User: How does a binder grip a surface where exposed hydrophobic side chains lie beside a cluster of acidic ones? The target is a bacterial polymerase beta nucleotidyltransferase domain-containing protein, and the binder is an 88-residue minibinder.

Target: MRLEEVKAKITPVLQQSGVEYAGVFGSLARGQDRPDSDVDLLVRFQELPGLFGYIRLERRLSEVLGKKVDLATEESLHPMIKGNVLSELKPVYEK

Starting binder: SAEEEFKNANHDFLEWALGKLLKTARSLGAVPGPILSPRATRRRVRSFRRKSRALIARIRRLLRGDRRLLDEREVMEIVAEAQRIIQY

Advisor: It must cover the hydrophobic patches while giving the charges partners. Here binder Phe13 and Trp16 lie against target Ile55 and its neighbors, while binder Lys20 and Lys23 pair with carboxylates. None of these binders has been made or assayed, so all structures and binding effects are predictions. Each mutant is compared with the reference, the best design so far.

User: What does Val31Tyr do in helix 1?

Advisor: It is predicted to stabilize the complex and becomes the reference. Valine only grazes the target. Tyrosine rests against target Ile81, Asn84, Val85 and Glu88 and hydrogen-bonds to Arg30, Glu88 and the Gly26 backbone. The ring probably fills unused space while delivering its hydroxyl to polar partners.

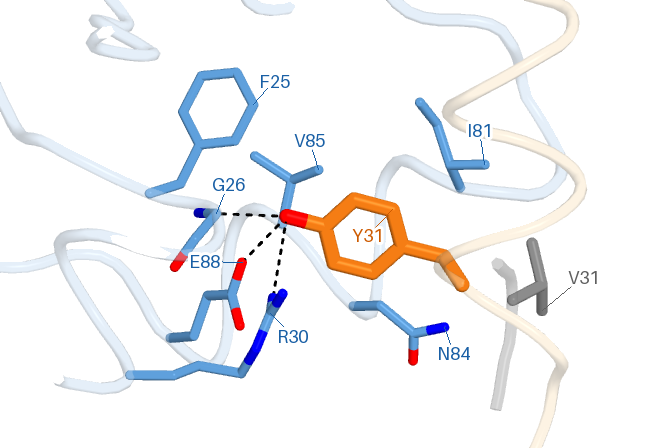
Val31Tyr, old side chain gray and new orange, with target residues including Gly26, Ile81 and Glu88 in blue. The close-ups each come from a single predicted structure, whose polar contacts are dashed; the text counts only contacts that most of the models share.

User: And Leu28Gln/Phe48Tyr, in helices 1 and 2?

Advisor: Computed binding goes down sharply. Both original side chains touch target His78, and the mutant has no reliably modelled pose. Added polarity may suit this patch poorly, but neither mutation can be blamed individually.

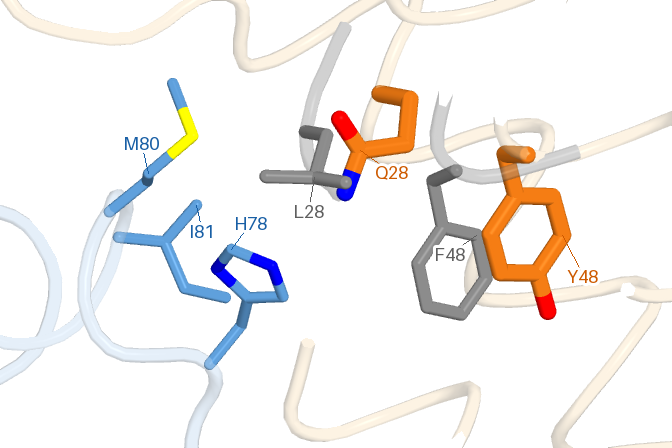
Leu28Gln/Phe48Tyr with target His78, Met80 and Ile81.

User: What about Trp16Phe/Ser27Arg, both in helix 1?

Advisor: Computed binding goes up greatly, and both are kept. Phenylalanine retains tryptophan's contacts with target Leu51, Tyr54 and Ile55. Where serine hardly reaches target Ile81, arginine lies along Phe25 and Ile81 and forms salt bridges with Asp40 and Asp70, while binder Lys23 loses its Asp70 bridge. A long, positively tipped chain suits this mixed surface, though the credit belongs to the pair.

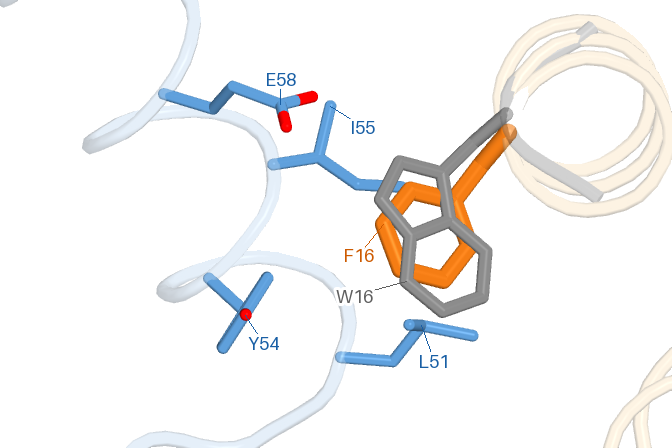
Trp16Phe with target Leu51, Tyr54, Ile55 and Glu58.

User: How does Leu28Gln/Gln87His fare?

Advisor: It is predicted to destabilize the complex severely. Binder position 28 keeps little contact with target His78, which binder Thr24 and Phe48 also release. In helix 3, histidine loses glutamine's hydrogen bond to the target Glu75 backbone. Leu28Gln now appears in two large losses, which makes it suspect without isolating it.

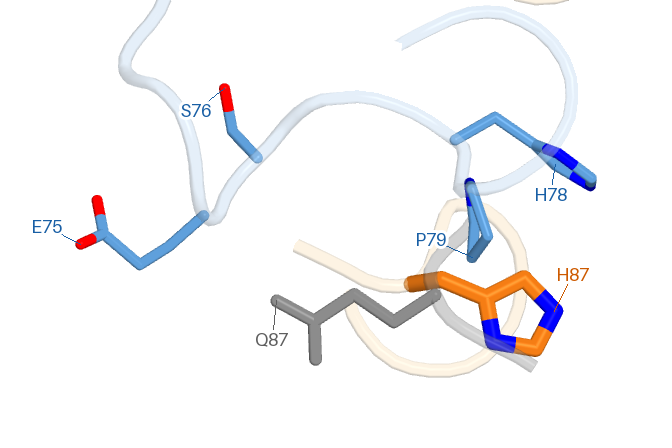
Gln87His with target Glu75, Ser76, His78 and Pro79.

User: And Ala30Glu, in helix 1?

Advisor: Computed binding is essentially unchanged, so the reference stays. Neither side chain makes a lasting target contact.

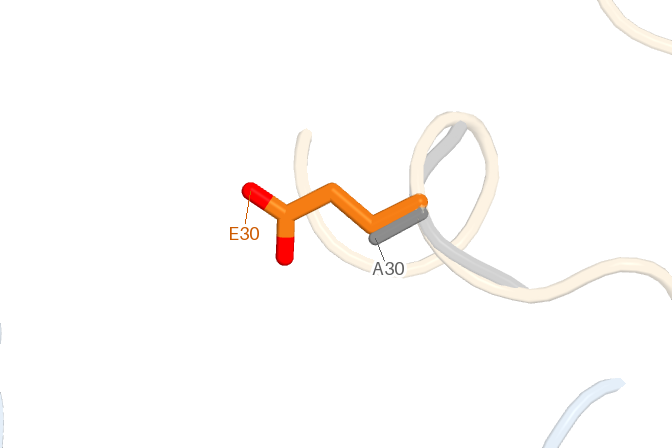
Ala30Glu, with no target residue near enough to draw.

User: What happens with Tyr31Arg/Ile86Val?

Advisor: Computed binding goes down steeply. Arginine keeps none of tyrosine's packing or hydrogen bonds. In helix 3, the shorter valine only skims target His78, where isoleucine sits snugly. Either loss could matter.

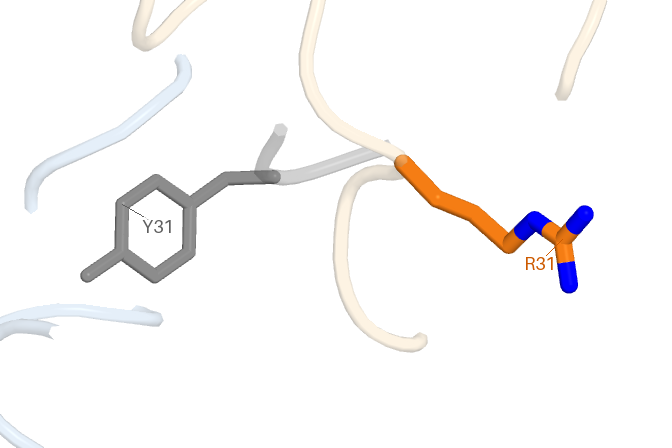
Tyr31Arg, with the old binder laid onto the new pose and no target residue within drawing range.

User: And Ile86Leu alone?

Advisor: It is predicted to destabilize the complex greatly. Leucine loses the contact with target His78, as does binder Phe48, and binder Gln87 lets go of the target Glu75 backbone. Since the two side chains are isomers, shape seems to count here beyond hydrophobicity.

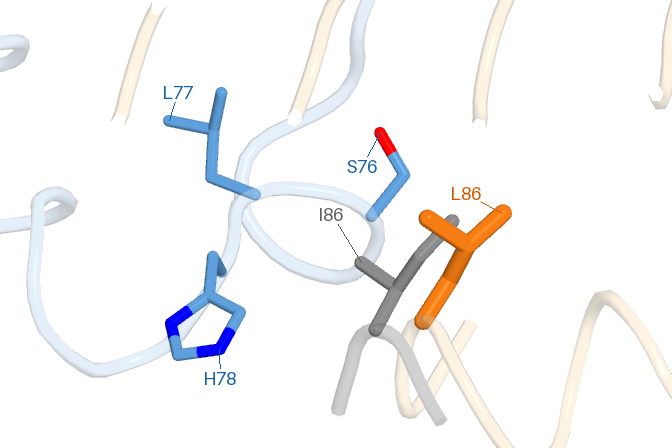
Ile86Leu with target Ser76, Leu77 and His78.

User: What comes of Gly19Arg/Pro32Leu?

Advisor: Computed binding goes up, making this the reference. Neither original residue engages the target steadily. Arginine in helix 1 now pairs with target Glu58, and leucine in the following loop meets target Met80. Both matches make chemical sense, but their shares are unknown.

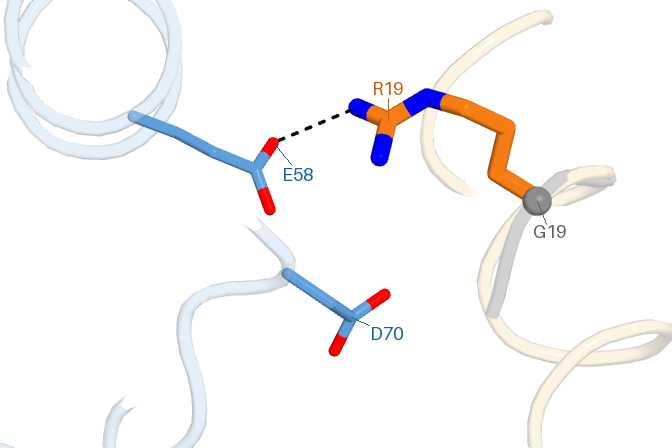
Gly19Arg with target Glu58 and Asp70.

User: How about Asp12Tyr/Arg19Lys/Leu32Gln/Ile35Met?

Advisor: This set is predicted to destabilize the complex strongly. Tyrosine in helix 1 still touches target Arg59 but cannot replace aspartate's salt bridge, whereas lysine preserves the bridge to target Glu58. In the loop, position 32 trades packing against target Met80 for a backbone hydrogen bond to Asn84, and methionine finds no steady partner. Binder Tyr31 also loses part of its hold, so the cause may be spread out.

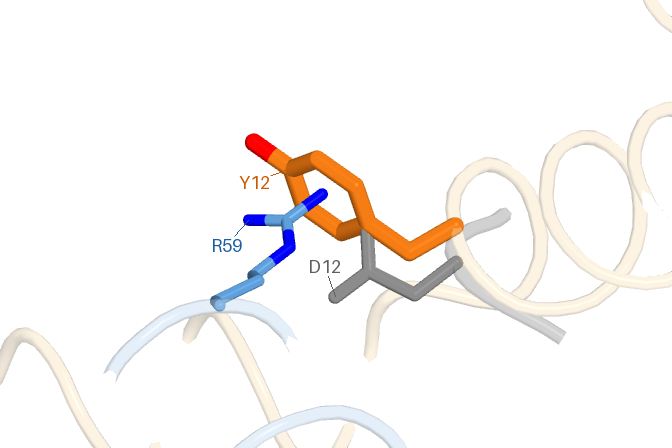
Asp12Tyr with target Arg59.

User: What does Phe13Ala do in helix 1?

Advisor: Computed binding stays about level, and the reference stands. The ring covers target Leu51, Phe52 and Ile55, while alanine reaches only Phe52. Elsewhere, binder Thr41 gains target Met80 and binder Ile86 leaves target His78. The ring appears dispensable, which its contacts would not suggest.

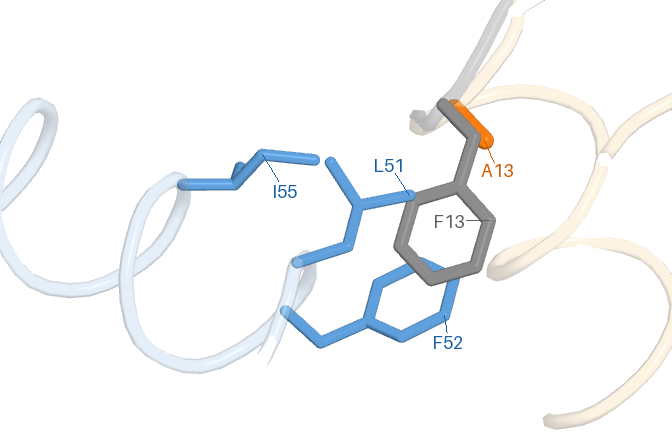
Phe13Ala with target Leu51, Phe52 and Ile55.

User: And Arg27Val/Leu28Phe/Leu32Lys/Ile35Leu?

Advisor: Computed binding goes down a long way. Valine keeps target Ile81 but gives up Phe25 and the bridges to Asp40 and Asp70, and lysine loses target Met80. Binder Phe28 and Leu35 both gain contact with that methionine, evidently without compensating. Removing arginine from the acidic cluster is a plausible cause, though not isolated.

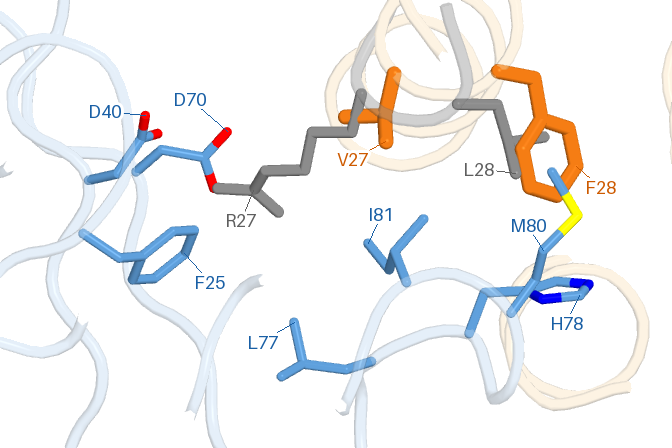
Arg27Val/Leu28Phe with target residues including Phe25, Asp40, Asp70 and His78.

User: What about Phe16Tyr/Leu28Val?

Advisor: The pair is predicted to destabilize the complex. Tyrosine touches the same target residues as phenylalanine, but valine scarcely reaches target His78, and binder Tyr31 loses its bond to target Gly26. The cost could come from the shortened side chain or from a hydroxyl on a hydrophobic patch.

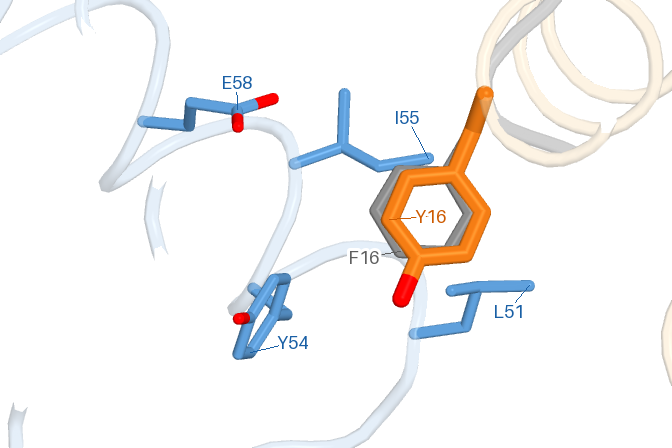
Phe16Tyr with target Leu51, Tyr54, Ile55 and Glu58.

User: And Phe16Val/Leu32Tyr?

Advisor: Computed binding goes down. Valine holds target Ile55 but loses Leu51 and Tyr54, probably for lack of reach. The new tyrosine keeps contact with target Met80 and hydrogen-bonds to its backbone, yet neighboring binder Tyr31 loses target Gly26, Val85 and Glu88.

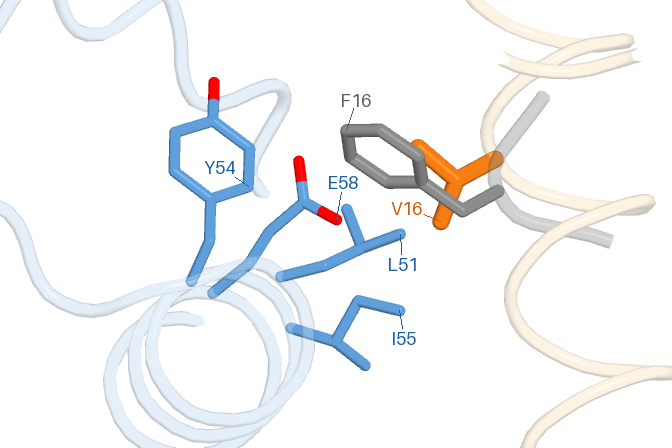
Phe16Val with target Leu51, Tyr54, Ile55 and Glu58.

User: How does Tyr31Gln/Leu32Trp compare?

Advisor: It is predicted to destabilize the complex. Glutamine lacks tyrosine's hydrogen bonds and merely brushes the surface the ring covers. Tryptophan adds target Ile81 to the Met80 contact, apparently too little to make up the difference.

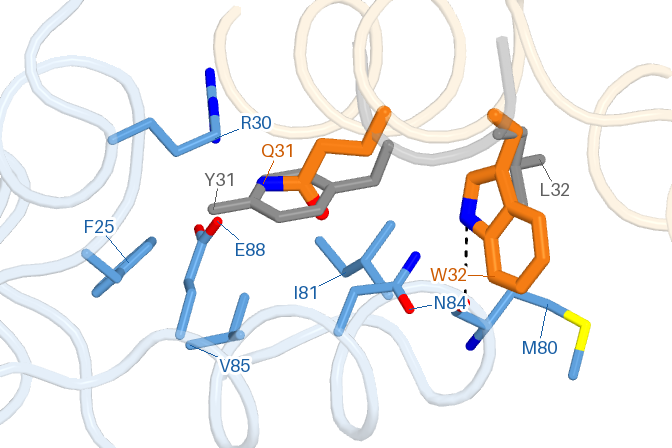
Tyr31Gln/Leu32Trp with target residues including Met80, Ile81, Asn84 and Glu88.

User: What happens with Asn10Leu/Phe13Ala/Ala30Glu/Tyr88Gln?

Advisor: Computed binding goes up, and all four enter the reference. Binder Glu30 now forms a salt bridge with target Arg30. Binder position 10 stays off the interface, while Ala13 and the terminal Gln88 make only glancing contacts. Binder Thr41 replaces Leu32 against target Met80, and binder Ile86 leaves target His78. Phe13Ala and Ala30Glu are each about neutral as single mutants, so the new bridge may depend on context, and the contacts do not settle the source of the gain.

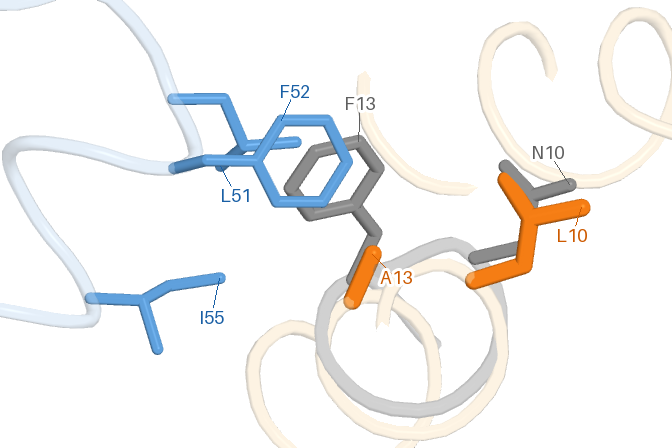
Asn10Leu/Phe13Ala with target Leu51, Phe52 and Ile55.

User: And Thr41Ser, in helix 2?

Advisor: Computed binding holds roughly steady, and threonine stays. Both residues touch target Met80, so the extra methyl group seems to add little.

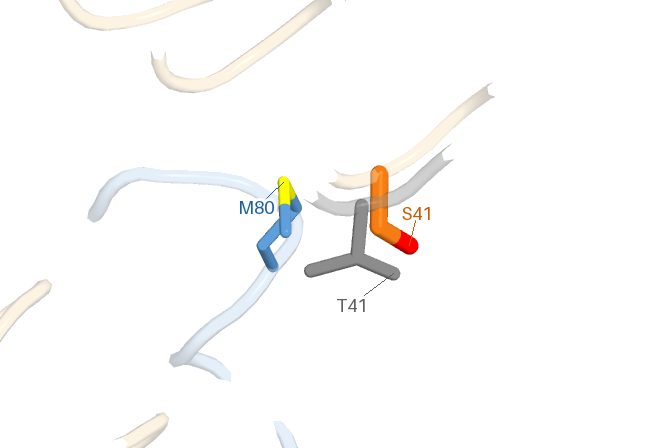
Thr41Ser with target Met80.

User: What about Lys20Ala/Thr24Asp/Leu28Gly/Phe48Arg?

Advisor: These are predicted to destabilize the complex heavily. Alanine loses lysine's bridges to target Glu58 and Asp70 and its hydrogen bond to the Leu71 backbone. Aspartate and glycine give up packing against target His78, although arginine gains it. Making helix 1 less positive beside an acidic surface probably hurts, and glycine may also loosen the helix.

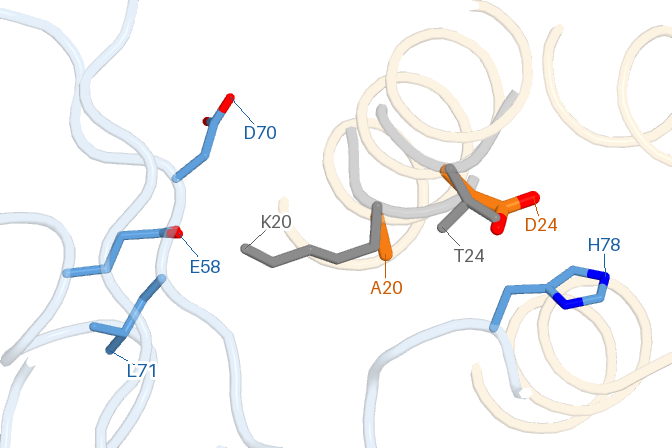
Lys20Ala/Thr24Asp with target Glu58, Asp70, Leu71 and His78.

User: And Leu69Ser/Gln83Arg?

Advisor: Computed binding is much the same, so neither is adopted. These positions, in a loop and helix 3 respectively, have no persistent target contact before or after.

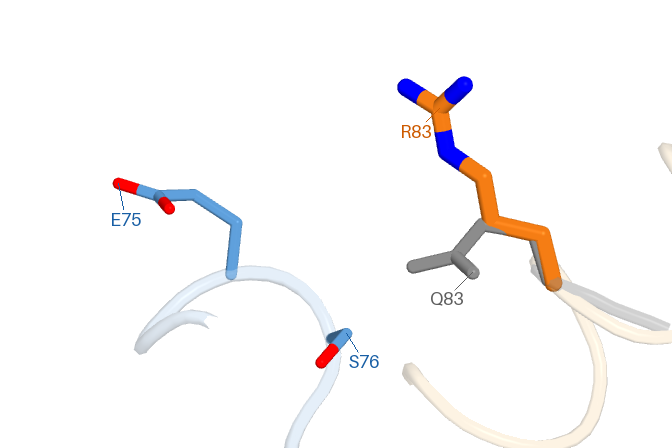
Gln83Arg with target Glu75 and Ser76.

User: Which design comes out best overall?

Advisor: The one carrying Asn10Leu/Phe13Ala/Trp16Phe/Gly19Arg/Ser27Arg/Ala30Glu/Val31Tyr/Pro32Leu/Tyr88Gln. Its computed binding is far above the starting binder's, and its interface is confidently modelled.

Sequence: SAEEEFKNALHDALEFALRKLLKTARRLGEYLGPILSPRATRRRVRSFRRKSRALIARIRRLLRGDRRLLDEREVMEIVAEAQRIIQQ

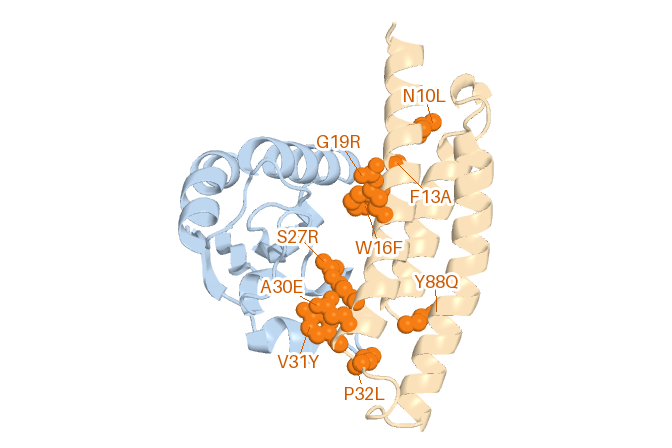
The whole complex, target pale blue and binder pale orange, with side chains that differ from the start as orange spheres.

User: So what does this target want from a binder?

Advisor: The predictions favor an interface carried mainly by helix 1. Tyrosine at binder position 31, combining ring packing with hydrogen bonds, has the most direct support. Combined mutants point to phenylalanine at 16 for the patch around target Leu51, leucine at 28 for target His78, and long positive side chains at 20 and 27 for the acidic cluster, which binder Lys23 also meets. Binder Asp12 and Glu30 complement target arginines. Binder Arg19 and Leu32 are favored as a pair, though their contacts do not persist, and isoleucine is preferred to leucine at 86.

The predictions disfavor combinations that replace binder Tyr31, put small or polar residues at 28, put valine or tyrosine at 16, or strip the charge from 12, 20 or 27. Binder positions 13, 41, 69 and 83 tolerate the substitutions tried.